# Side-chain recognition between a minibinder and a nucleotidyltransferase

The surface covered by the binder is a largely helical patch on a eukaryotic nucleotidyltransferase, where leucine and phenylalanine side chains lie among polar and charged ones. The binder, a 75-residue miniprotein, meets it mainly through helices 1 and 3. All structures and binding changes described here are computational predictions, not measurements.

Target sequence: MSPIFDNPFKNPSSKYLVPLMRFLNLPTKTTTSSLSSTTGNGKPPTKTNDCIYAKILVKLTQEFGDDLLGLFAYGSRIYGNACPHSDVDVDVFIKSQRKCRRNIFIDGLEVEMFIHPPEHVFHILTYDSSGIILRCYTFGRIIYDPNNIIPQLQKLAKLRWEAGPPALEPKDNWRPRYEIADLLRDLEDSDFVRDEATAHFLLVKLVERLARIQERLCRRWPEKLKRCIEGWESWDSFGGRLAKRALNSNLKWAERLRCARDLAKYVLEPIGGVMPIEWKMDWEEIPPAEESFRKLIIPKIEVFISS

Starting binder sequence: MDDFDMLVKLVWMQVKGSSKEEIKQAIRDYIDEKIKEGFTREEAFAILRAALEQYNAQGSPDDTLIDILEEVRNE

At the outset, binder residues F4, L7, V8 and V11 on helix 1 gather around target L156, while binder W12 rests against target P118, E119 and F122. From helix 3, binder Y55 and Q58 reach target K155 and its neighbours. Each round mutates the current lead, initially this starting design, and is judged against it.

Round 1. As long as I47N is included, the binder is predicted to track the current lead closely. The isoleucine on helix 3 touches target L20, whereas asparagine finds no lasting partner, and binder F4 also loses target T126. These contacts appear dispensable, and the starting design stays in place.

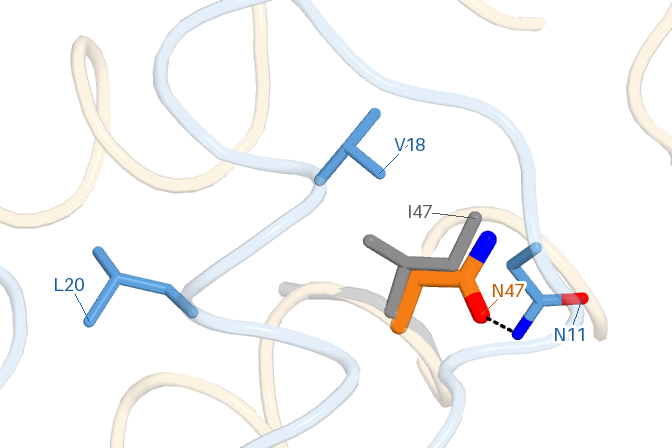
Binder I47N near target N11, V18 and L20, with the old side chain gray, the new one orange and target residues blue. Each close-up shows one of several predicted models, with close polar atoms joined by dashes; the text follows the consensus of the predictions, so the two can differ.

Round 2. In the Q54A variant, the modelled bond with the target is stronger than in the current lead. The glutamine on helix 3 hydrogen-bonds to the backbone of target F23 and lies against F23 and L26. Alanine instead meets target L159, and the backbone of binder G59 gains a hydrogen bond to target K155. A small, helix-friendly side chain may let this segment settle against the target helix. Q54A is carried forward.

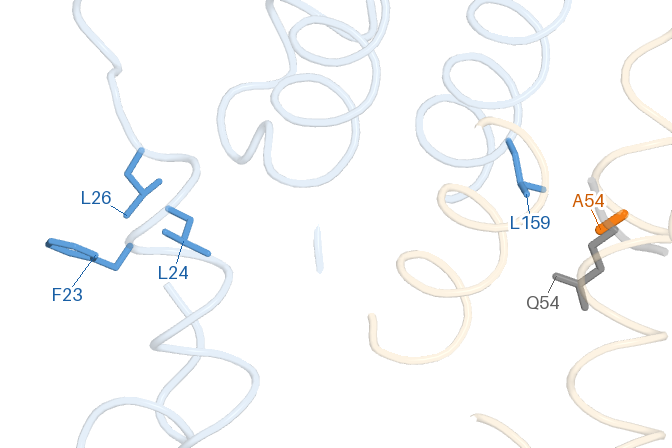
Binder Q54A with target F23, L24, L26 and L159.

Round 3. In the variant with V15I and Q58Y, the binder's predicted hold on the target is weaker. On helix 1, residue 15 trades target I149 for F122 while keeping Q152. The tyrosine adds target E162 to existing contacts with K155, K158 and L159, but the binder shifts and its G59 hydrogen bond disappears. Added bulk at either site may disturb the fit, and neither mutation is kept.

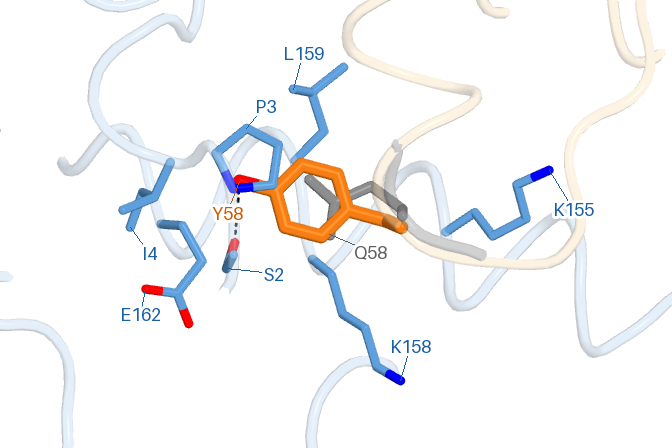
Binder Q58Y with target K155, K158, L159 and E162, the old binder superimposed on the new pose.

Round 4. V11A with Y55H, within the binding region, is computed to disfavor binding strongly. In the current lead, V11 sits against target F122 and L156, while Y55 hydrogen-bonds to target Q152 and covers K155 and L156. The variant cannot be placed reliably, so its contacts are unknown. Both replacements are smaller and plausibly strip nonpolar cover from target L156. The pair is discarded.

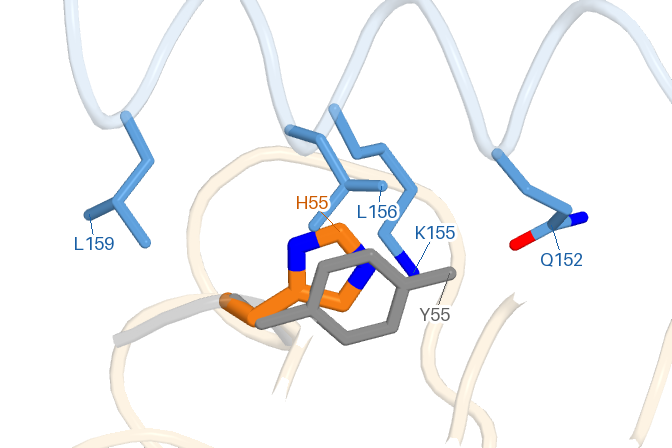
Binder Y55H, laid onto the earlier pose, with target Q152, K155, L156 and L159.

Round 5. The predicted outcome for F4E with V8F, relative to the current lead, is a large loss. Binder F4 had nestled among target L125, T126, L156 and R160, and V8 against target F122 and L156. No dependable arrangement emerges for the variant. A carboxylate in largely nonpolar surroundings could be responsible, as could a ring crowded into a valine's space.

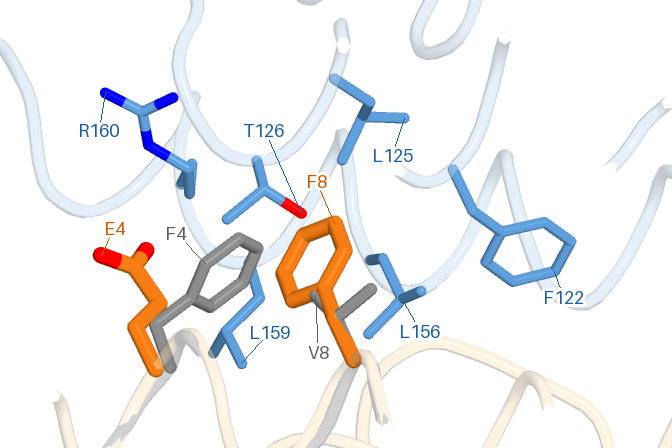
Binder F4E and V8F, laid onto the earlier pose, with target F122, L125, T126, L156 and R160.

Round 6. D2F in the binder's opening loop, with N56E on helix 3, leaves predicted binding about as it is. Phenylalanine reaches target L159 where aspartate had no stable partner, and glutamate turns a glancing contact with target K155 into a salt bridge. However, the binder moves, separating its D5 from target Y127 and its S60 backbone from K155. Gains and losses may cancel, and the current lead stands.

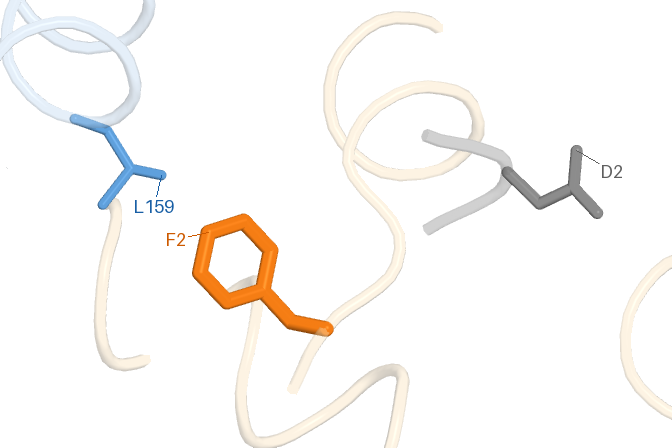
Binder D2F with target L159, the old binder superimposed on the new pose.

Round 7. With F4I included, the binder is expected to underperform the current lead by a wide margin. Where phenylalanine spans target L125, T126, L156 and R160, isoleucine only grazes R160. The pose changes, and binder D5 and G59 lose their links to target Y127 and K155, respectively. This single mutation suggests that hydrophobicity alone is insufficient at position 4, and that the ring's reach and flat shape matter.

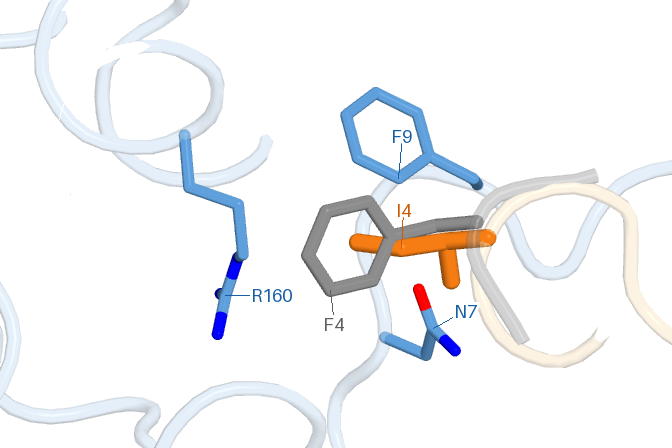
Binder F4I with target N7, F9 and R160, the old binder superimposed on the new pose.

Round 8. In the variant carrying Y55R and N56K, the computed bond with the target is far weaker than in the current lead. No trustworthy geometry is obtained. The mutations remove the ring that lay on target K155 and L156 and put two positive charges on the segment facing that lysine, so lost packing and repulsion are both plausible causes.

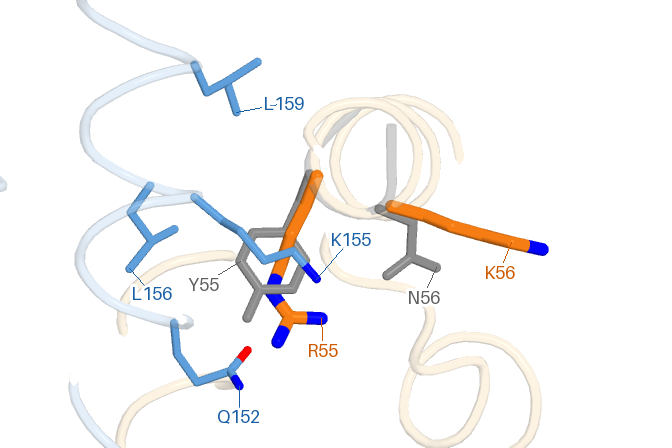
Binder Y55R and N56K, laid onto the earlier pose, with target Q152, K155, L156 and L159.

Round 9. In the W12F and Q58F variant, the binder's modelled hold is essentially unchanged. The smaller ring at position 12 keeps target E119 and F122 but releases P118, while the new ring at 58 adds target E162. The binder shifts and loses its G59 hydrogen bond, as in round 3, so neither that loss nor an aromatic residue at 58 necessarily explains the earlier decline. The pair is not adopted.

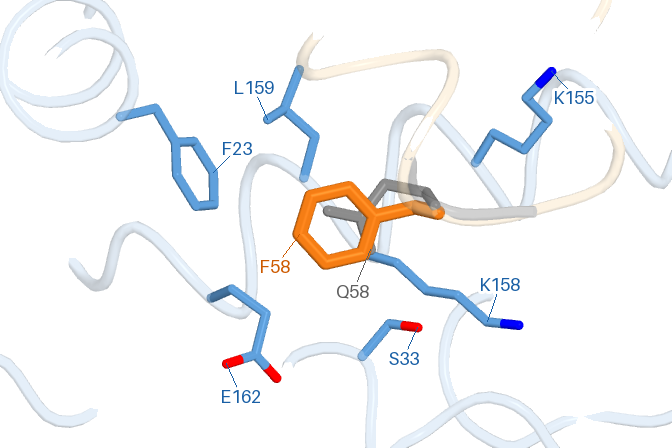
Binder Q58F with target K155, K158, L159 and E162, the old binder superimposed on the new pose.

Round 10. Y55W with G59W, within the binding region, heavily disfavors binding in the prediction. The variant has no well-defined placement. Tryptophan at 55 is bulkier than tyrosine and lacks its hydroxyl, a likely partner for target Q152. At 59 it replaces a flexible loop glycine whose backbone bonds to target K155. Either change could spoil a close fit.

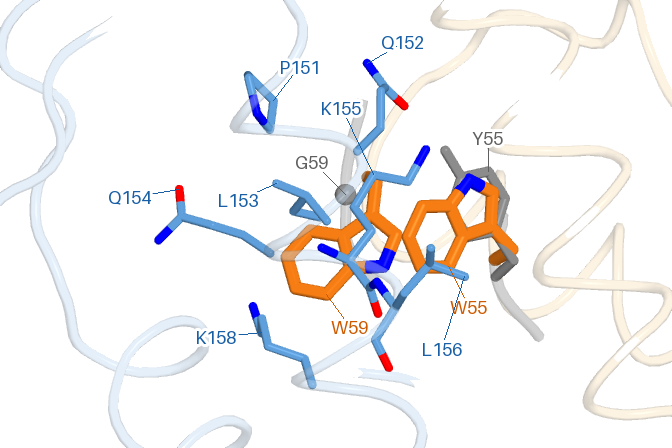
Binder Y55W and G59W, laid onto the earlier pose, with target P151 through L156 and K158.

Round 11. The computed outcome for I47N with S60E, taking the current lead as the comparison, is a gain. Residue 47 has no persistent contact before or after, and loop residue 60 keeps its backbone hydrogen bond to target K155. As the pose shifts, binder F4 leaves target L125, binder D5 leaves target Y127, and the G59 hydrogen bond is lost. The contacts do not explain the improvement, although a negative charge near target K155 might help. Both mutations are carried forward.

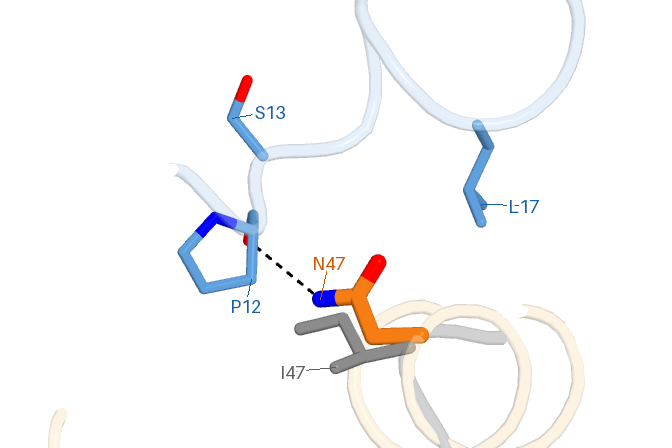
Binder I47N with target P12, S13 and L17, the old binder superimposed on the new pose.

Round 12. Y55F on helix 3, with G59L in the following loop, greatly weakens predicted binding. The variant's position on the target is uncertain. Phenylalanine preserves the ring but offers no side-chain hydrogen bond to target Q152, and leucine may crowd or stiffen a loop where glycine merely brushes target K155. The two effects cannot be separated, and both mutations are dropped.

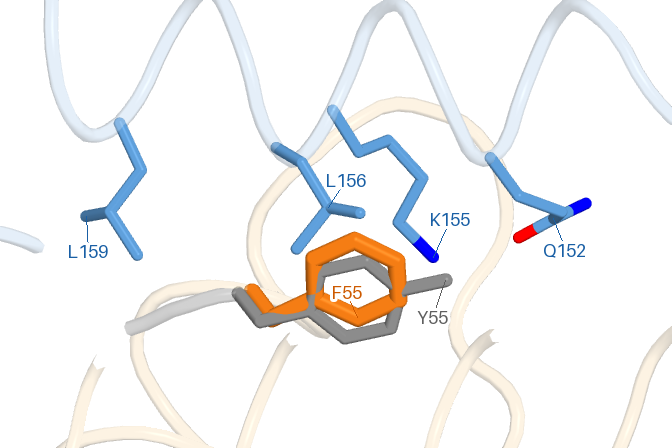
Binder Y55F, laid onto the earlier pose, with target Q152, K155, L156 and L159.

Round 13. As long as D5A and F39L are included, the binder is predicted to outbind the current lead. Aspartate on helix 1 rests on target T126, which alanine hardly reaches, and loop residue 39 has no sustained contact in either form. In the adjusted pose, binder F4 regains target L125 and gives up L159. Alanine may steady the helix or help reseat F4, but an indirect effect of F39L is also possible. Both are kept.

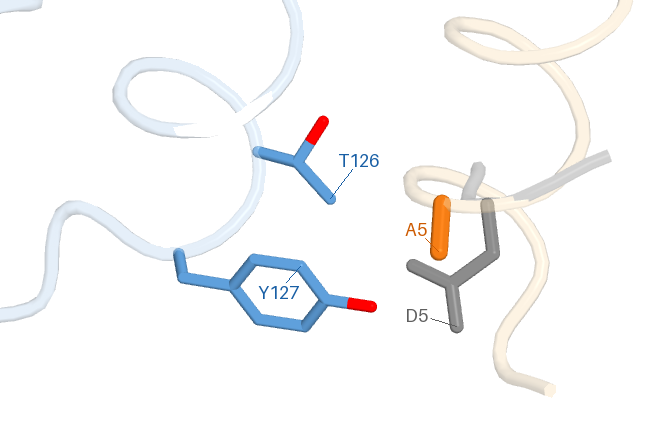
Binder D5A with target T126 and Y127.

Round 14. In the V11S and N47R variant, the predicted bond with the target is much weaker than in the current lead. Serine still touches target L156 and adds a hydrogen bond to Q152, while residue 47 remains unengaged. The binder shifts, and although its F4 gains target T126, its F4 and A51 lose target F9 and its L7 loses target L156. A new hydrogen bond seems poor compensation for loosened nonpolar packing, though the arginine may share the blame.

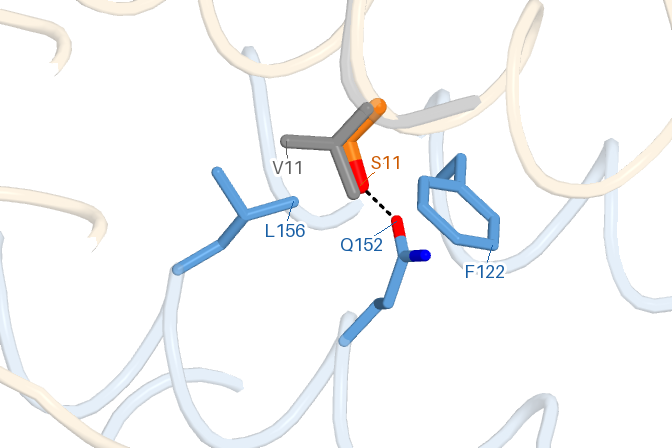
Binder V11S with target F122, Q152 and L156.

Round 15. In the variant with F4V and N47Q, the binder's computed hold is far weaker. Valine touches target F23 in place of the ring's partners F9, L125, L156 and R160. Glutamine only skims target Y16, L17 and L20, and binder A51 parts from target F9 as the pose moves. The result agrees with round 7, where an aliphatic residue also fails to replace the ring. Neither mutation is retained.

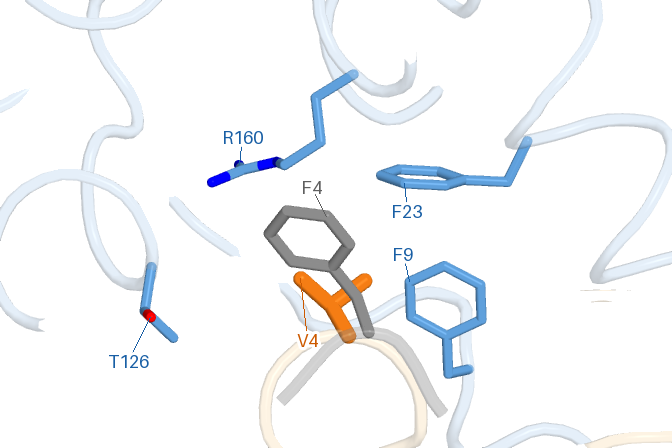
Binder F4V with target F9, F23, T126 and R160, the old binder superimposed on the new pose.

The highest-ranked design is that of round 13, which carries D5A, F39L, I47N, Q54A and S60E. Its predicted binding is far better than that of the starting design, and its interface is modelled with confidence.

Final binder sequence: MDDFAMLVKLVWMQVKGSSKEEIKQAIRDYIDEKIKEGLTREEAFANLRAALEAYNAQGEPDDTLIDILEEVRNE

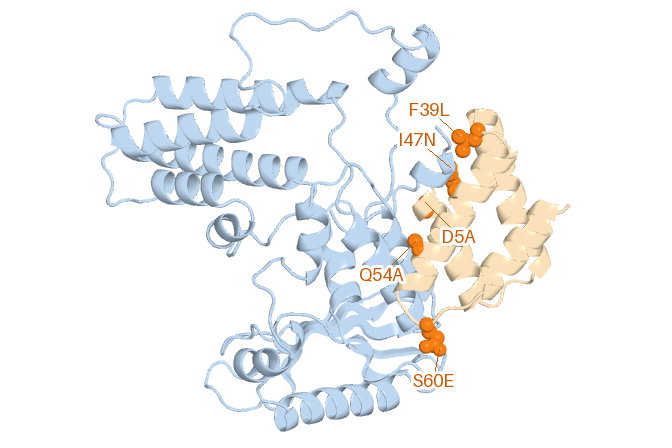
The final complex, with the target pale blue, the binder pale orange and side chains that differ from the start as orange spheres.

For this target, the predictions favor a nonpolar face on binder helix 1. Phenylalanine at position 4, set among target F9, L125, L156 and R160, has the most direct support. Binder L7, V8 and V11 complete the cover over target L156, and binder V15 meets target I149 and Q152. An aromatic residue at 12 lies on target F122, with phenylalanine apparently tolerated in place of tryptophan.

On helix 3, they favor a small alanine at 54 against target L159 and a tyrosine at 55, which combines ring packing with a hydrogen bond to target Q152. Binder Q58 and the backbone of E60 supply hydrogen bonds to target E162 and K155, respectively. The predictions argue against aliphatic or acidic residues at 4, smaller or polar ones at 11, replacement of Y55 and bulk at 59, although the last three cautions rest entirely on paired mutations. Extra contacts at the rim bring no dependable predicted gain when the binder shifts and gives up others.